# Mutating an antibody Fv against a DUF4262 domain-containing protein

Target, a DUF4262 domain-containing protein from Alphaproteobacteria: MTADEYKAALQSILSAHAPGTLERLNAIKHSLPQKARQVKVGVHPGQSEEGFFDIAVHLEGPDLYVLNKTIASHRFLFEVKCVDGQMQPDVPMFDPDEVAFSVNDVIVDTCIEWVESLWQQLGGVGLPAVIFGDEGYGTTDSKPLLP

Starting heavy and light chains, each numbered sequentially: VH: EVQLVESGGGLIQPGGSLRLSCVVSGFTISNHAMSWIRQAPGKGLEWVSVIFAKGKTKYADSVKGRFTISRDSSQNTLYLQMNSLRAEDTAVYYCARDDKRNTAWGQGTLVTVSS VL: DIQMTQSPSPLSASVGDRVTITCQASQDIIRYLNWYQQKPGKAPKLLIHDAKTLQAGVPSRFSGSGSGTDFTFTISSLQPEDIATYYCQQSLSFPWTFGGGTKVEIK

All structures here are modeled, and every effect on binding is a prediction drawn from them, not a measurement.

## Heavy A53T

Heavy A53, in CDR-H2, has no steady contact with the target. With A53T in place, the target is predicted to be engaged better than by the starting design. Threonine touches and hydrogen-bonds to target E49, and heavy R101 gains a salt bridge to target D54. Reaching E49 from an idle position probably helps. This mutant becomes the current lead.

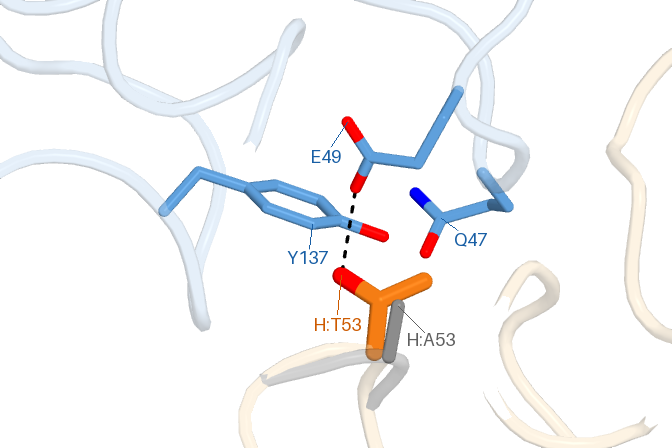
Heavy A53T near target Q47, E49 and Y137, with the old binder laid onto the new pose, the old side chain gray, the new one orange and target residues blue. Here and below, any dashes link polar atoms that lie close in one sampled model; some don't hold up in repeat predictions, and the text doesn't count them.

## Heavy T28I + K58R

Heavy T28, in CDR-H1, hydrogen-bonds to target D97 through both backbone and side chain, while heavy K58, in CDR-H2, forms a salt bridge with target E135. For this pair, predicted binding is higher.

Isoleucine keeps the backbone bond and rests against D97, arginine preserves the bridge, and heavy H32 gains a hydrogen bond to D97. A closer fit around D97 may outweigh the contacts lost by light L92 and W96, though neither mutation can be credited alone. Both join the lead.

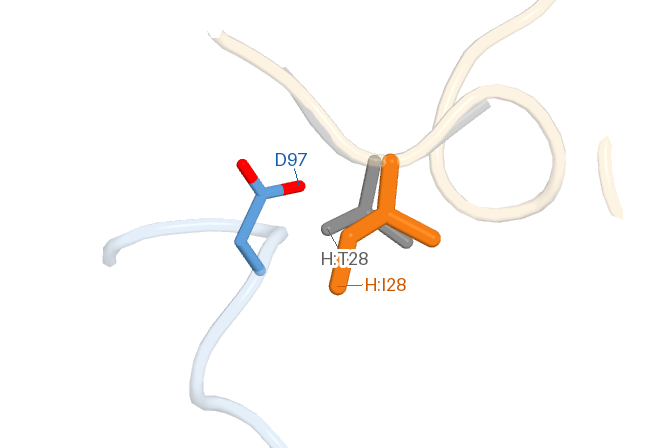
Heavy T28I beside target D97.

## Heavy H32Y

Heavy H32, in CDR-H1, hydrogen-bonds to target S48 and D97 and touches P96. In the models, H32Y seems not to matter for binding. Tyrosine gives up the hydrogen bonds but lies against S48 and P96, so its broader ring may compensate. The lead is unchanged.

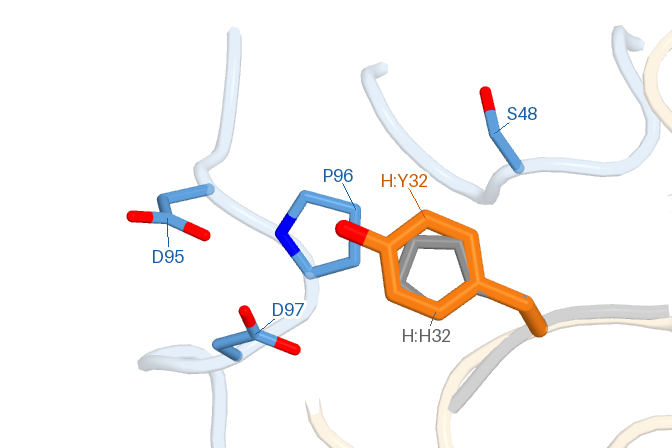
Heavy H32Y among target S48, D95, P96 and D97.

## Light R31I

Light R31, in CDR-L1, forms salt bridges with target D54 and E79 and leans on F76. When you put R31I into the binder, predicted affinity holds. Only the F76 contact remains. Salt bridges come at the cost of stripping water from charged groups, which may explain why these prove dispensable. The lead keeps arginine.

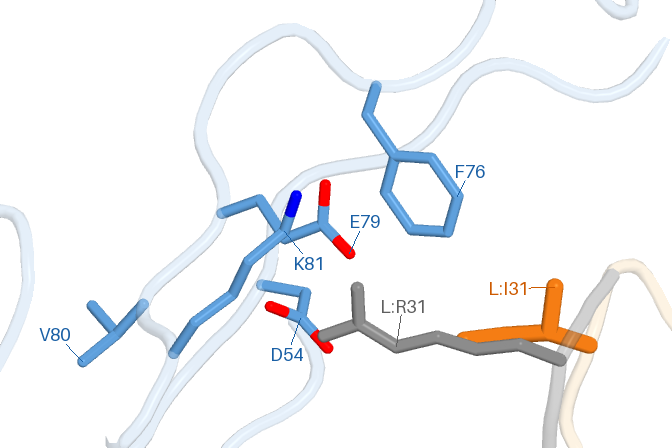
Light R31I near target D54, F76 and E79.

## Light I30V + L92R + F94L

Light I30, in CDR-L1, nestles against target H58, R75 and F76. In CDR-L3, light L92 grazes target H44, H58 and D134, and light F94 grazes target Q47 and E135. Our calculations indicate that this trio disfavors complex formation.

The shorter valine loses H58, which the new arginine now contacts, and L94 only brushes E135. A looser fit at light 30 could contribute, but the effects cannot be separated. None is kept.

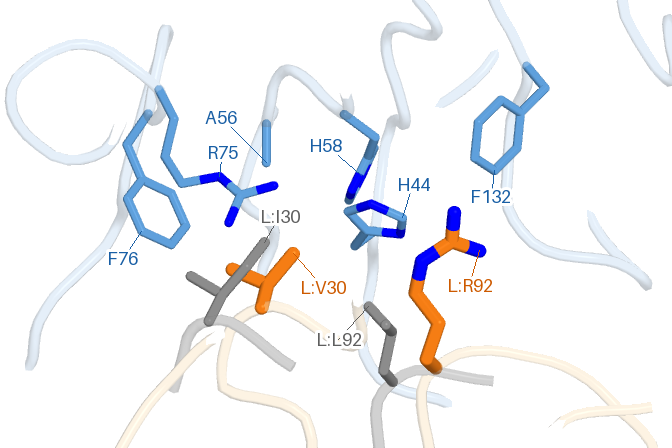
Light I30V + L92R near target H44, H58, R75 and F76.

## Heavy F27L + F52V + light Y32G

Heavy F27, in CDR-H1, skims target D97, and heavy F52, in CDR-H2, covers target E135 and G136. Light Y32, in CDR-L1, touches target H44 and hydrogen-bonds to D54. With these mutations in place, the modeled target is engaged far worse than by the current lead.

L27 still skims D97, but V52 and G32 have no steady contacts. Heavy K56 and K100 also lose their salt bridges to target E135 and D134. Replacing both contacting rings with small residues probably leaves gaps, and the mutant is dropped.

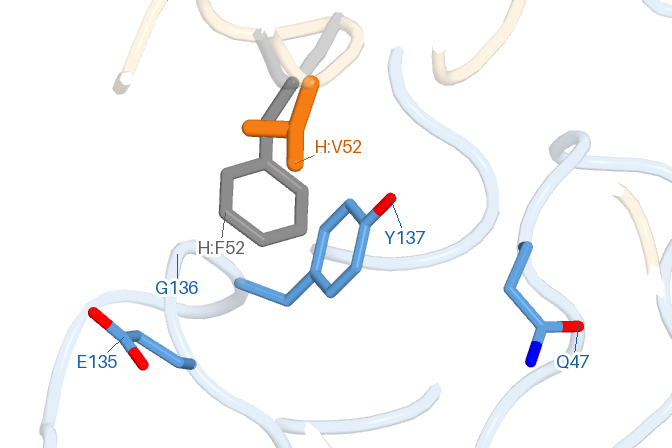
Heavy F52V near target Q47, E135, G136 and Y137.

## Heavy F27W + H32P + light L92F

Heavy F27 lies at the fringe of target D97, heavy H32 contacts target S48, P96 and D97, and light L92 brushes target H44, H58 and D134. For this combination, computed binding is much lower.

W27 and F92 settle against D97 and H58 respectively, but proline holds no contact. Heavy I28 loses its backbone bond to D97, and heavy N31 lets go of P96. Proline, rigid and lacking a backbone NH, may distort CDR-H1. The lead stands.

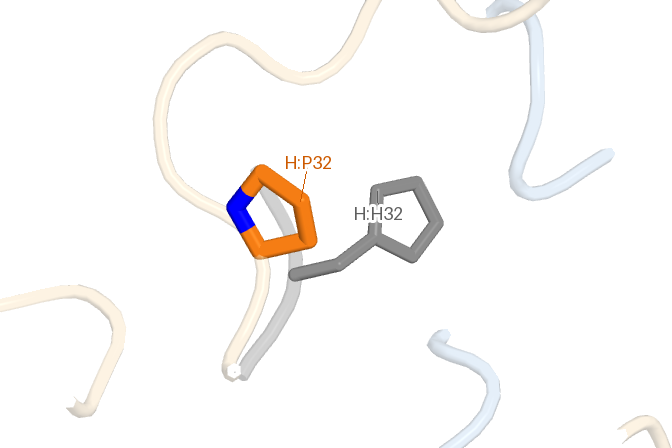
Heavy H32P, with the old binder laid onto the new pose and no target residue close enough to draw.

## Heavy D99H + light R31Y

Heavy D99, in CDR-H3, touches target Q47 and hydrogen-bonds to S48, with the like charge of target E50 nearby. Light R31 bridges to target D54 and E79. This pair seems to hurt predicted binding.

H99 hydrogen-bonds to target Q47 and Y137, while Y31 retains only F76. The pose shifts, and heavy I28 and N31 lose their bonds to target D97 and P96. That disruption may outweigh any relief of charge repulsion. Neither mutation is kept.

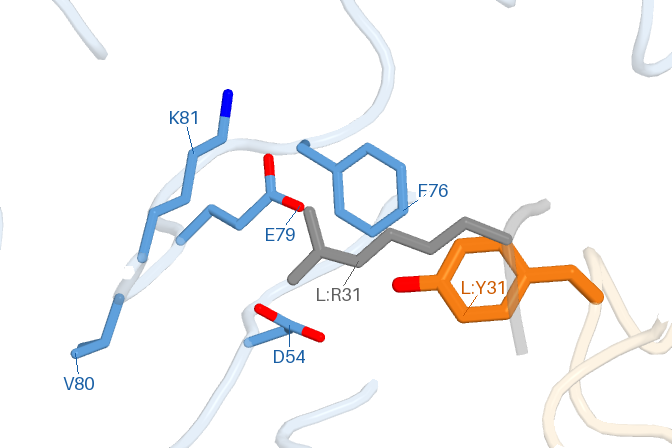
Light R31Y near target D54, F76 and E79.

## Heavy K56T

Heavy K56, in CDR-H2, forms a salt bridge with target E135. When you introduce K56T, affinity is expected to hold. Threonine merely grazes target G136, heavy F52 gains contact with target Y137, and heavy K54 sits less closely against target D105. The lysine may be redundant because heavy R58 also pairs with E135. The lead stays as it is.

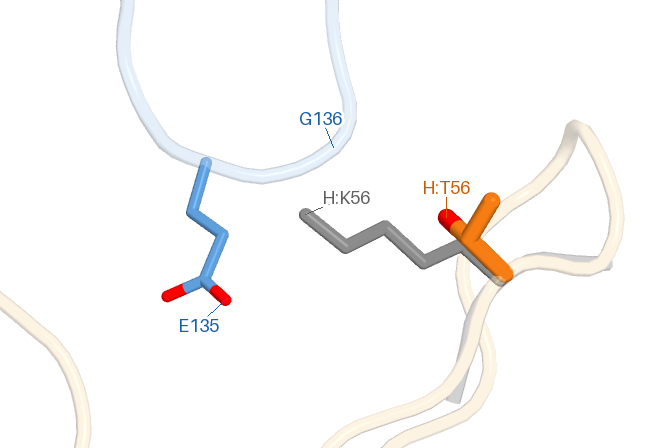
Heavy K56T beside target E135 and G136.

## Heavy I28T + light I30F

Heavy I28 touches target D97 and bonds to it through the backbone, and light I30 fits against target H58, R75 and F76. Our calculations indicate that the two mutations strongly disfavor complex formation.

The restored threonine has no steady contact, phenylalanine loses F76, and the pose shifts, pulling heavy N31 and H32 away from their partners, target P96 and D97. Since earlier designs accommodate T28, the bulky ring is a plausible but unproven cause. The mutant is set aside.

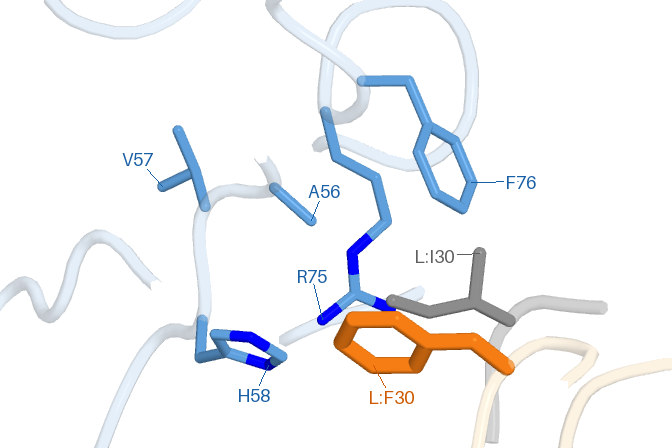
Light I30F near target A56, H58, R75 and F76.

## Heavy K100Y + light R31N

Heavy K100, in CDR-H3, forms a salt bridge with target D134 and hydrogen-bonds to the backbone of P45. Light R31 contacts target D54, F76 and E79. With both replaced, predicted engagement is far worse than for the current lead.

Y100 keeps the P45 bond but cannot form the bridge, and N31 only skims F76 and E79. Removing positive charge from both sites on an acidic surface, along with most of the F76 contact, is probably too costly. The lead is retained.

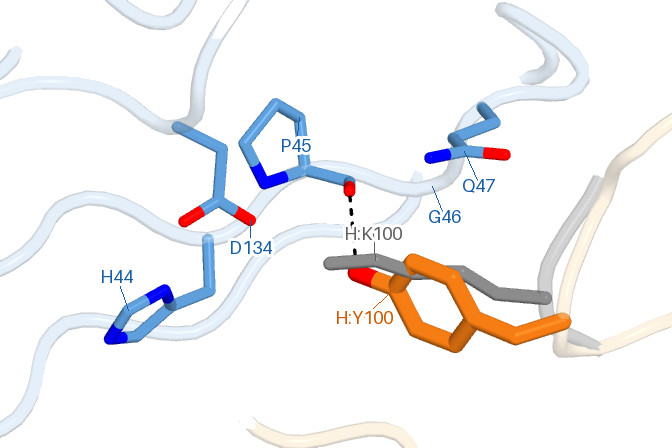
Heavy K100Y near target H44, P45, Q47 and D134.

## Heavy N31D + light R31G

Heavy N31, in CDR-H1, hydrogen-bonds to target D97 and the backbone of P96. Light R31 rests on target F76 and pairs with D54 and E79. For these mutations, modeled binding is sharply lower.

Aspartate still touches P96 and bonds to the D97 backbone, but it brings a negative charge close to that acid. Heavy I28 and H32 lose their D97 bonds, and glycine makes no steady contact. Repulsion and lost packing may both contribute. Neither mutation goes forward.

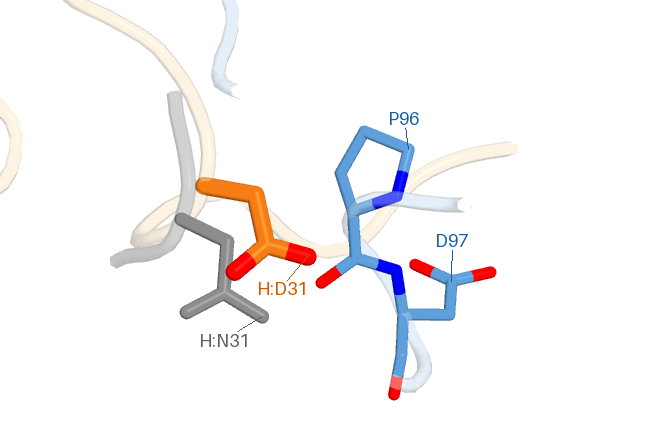
Heavy N31D beside target P96 and D97.

## Heavy H32Y + D98L + light F94Y

Heavy H32 contacts target S48, P96 and D97. Heavy D98, in CDR-H3, just reaches target Q47, and light F94 brushes target Q47 and E135. Together, the mutations seem to help binding in the models.

Y32 again lies against S48 and P96, while L98 and Y94 remain marginal. Nearby, heavy D99 gains contact with target G46 and a bond to the Q47 backbone, and heavy K56 closes on E135. H32Y alone is neutral, so the gain probably involves the other mutations, perhaps through a better-seated CDR-H3 or less negative charge. This mutant becomes the current lead.

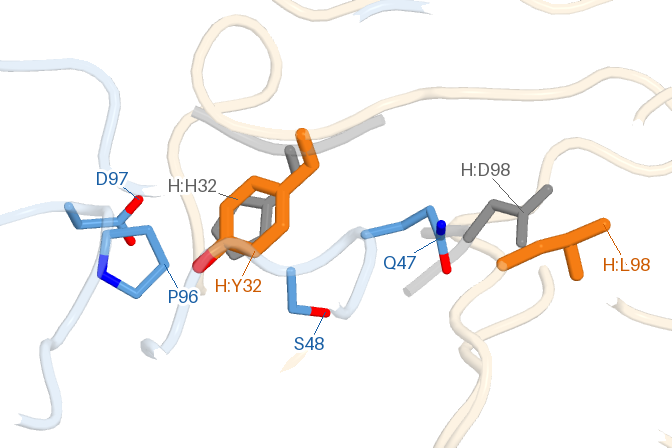
Heavy H32Y + D98L near target Q47, S48, P96 and D97.

## Light Q27M

Light Q27, in CDR-L1, makes glancing contact with target L64. When you put in Q27M, computed affinity holds. Methionine comes no closer, so its greasier side chain probably buries little extra surface. The lead keeps glutamine.

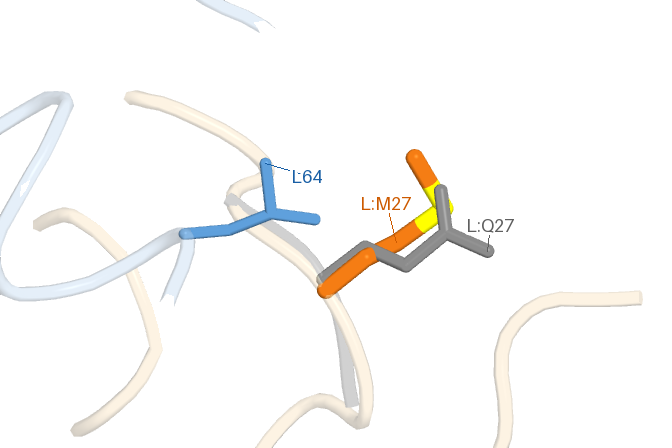
Light Q27M beside target L64.

## Heavy F52L + T53L

Heavy F52 covers target E135 and G136, and heavy T53 hydrogen-bonds to target E49. Our calculations indicate that the pair is neutral toward complex formation.

L52 still touches E135, and L53 lies against E49 without the hydrogen bond. Heavy Y32 gains contact with target D97, as do heavy A33 and K100 with target Q47. Reaching these acids may matter more than having a ring or hydroxyl. The lead is unchanged.

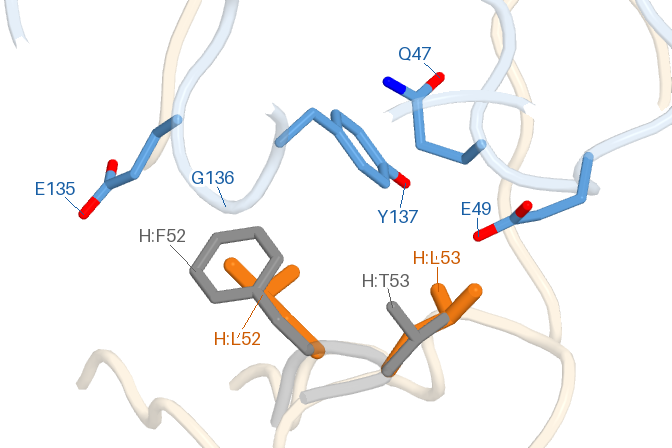
Heavy F52L + T53L near target E49, E135, G136 and Y137.

## Heavy R97Y + light R31Y

Heavy R97, in CDR-H3, skims target S48, and light R31 touches target F76 while bridging to D54 and E79. With both tyrosines in place, the target is predicted to be engaged worse than by the current lead.

Y97 rests on S48, and Y31 keeps F76 and hydrogen-bonds to E79. The salt bridges vanish, and heavy K56 loosens against target E135. The contacts do not fully explain the decline, since light R31I loses the same bridges harmlessly, though the larger loss of positive charge may count. The mutant is dropped.

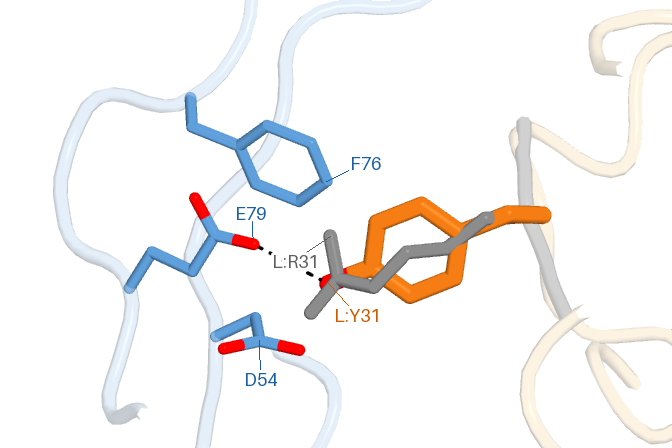
Light R31Y beside target D54, F76 and E79.

## Heavy K54S + R58F + D99T

In CDR-H2, heavy K54 and R58 form salt bridges with target D105 and E135 respectively. Heavy D99 touches target G46 and hydrogen-bonds within the Q47–S48 stretch. For this trio, predicted binding is far lower.

S54 bonds to the backbone of target G136 instead, F58 has no steady contact, and T99 merely rests on Q47. Heavy K56 loses its E135 bridge too. Leaving both acids without these partners while losing the D99 bonds probably explains the fall. None is kept.

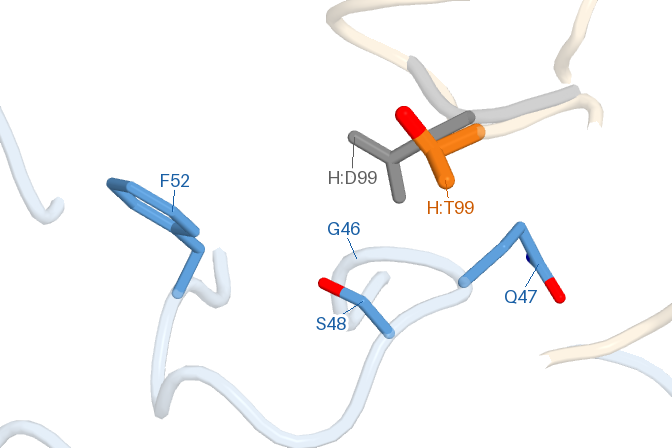
Heavy D99T near target G46, Q47, S48 and F52.

## What the predictions favor against this target

The best design carries heavy T28I + H32Y + A53T + K58R + D98L + light F94Y. It is predicted to bind far better than the starting design, with a confidently modeled interface.

Final sequences: VH: EVQLVESGGGLIQPGGSLRLSCVVSGFIISNYAMSWIRQAPGKGLEWVSVIFTKGKTRYADSVKGRFTISRDSSQNTLYLQMNSLRAEDTAVYYCARLDKRNTAWGQGTLVTVSS VL: DIQMTQSPSPLSASVGDRVTITCQASQDIIRYLNWYQQKPGKAPKLLIHDAKTLQAGVPSRFSGSGSGTDFTFTISSLQPEDIATYYCQQSLSYPWTFGGGTKVEIK

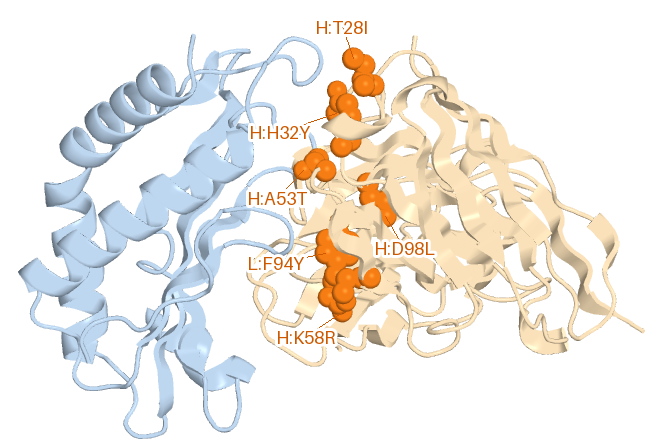
The whole final complex, with the target pale blue, the binder pale orange and side chains that differ from the start shown as orange spheres.

The predictions favor positive side chains facing the target's acids: heavy K54 at D105, heavy R58 at E135 and heavy K100 at D134. This evidence comes from combined mutations, and not every bridge is needed. Heavy K56 can become threonine, and light R31 can become isoleucine, which keeps contact with target F76.

Around target P96 and D97, the models favor heavy I28, an uncharged hydrogen-bonding N31, and histidine or tyrosine at heavy 32. Heavy 52 suits a sizable hydrophobic residue against target E135, heavy 53 needs enough length to reach target E49, and heavy D99 supplies hydrogen bonds along target Q47 and S48. On the light chain, I30 fits the patch of target H58, R75 and F76, while Y32 links target H44 and D54.

Mutants fare worse in the calculations when they include proline at heavy 32, an acid at heavy 31, a smaller or bulkier residue at light 30, or tyrosine, asparagine or glycine at light 31. Each of these comes with other mutations, so treat them as cautions. Above all, avoid stripping several positive charges or contacting rings at once.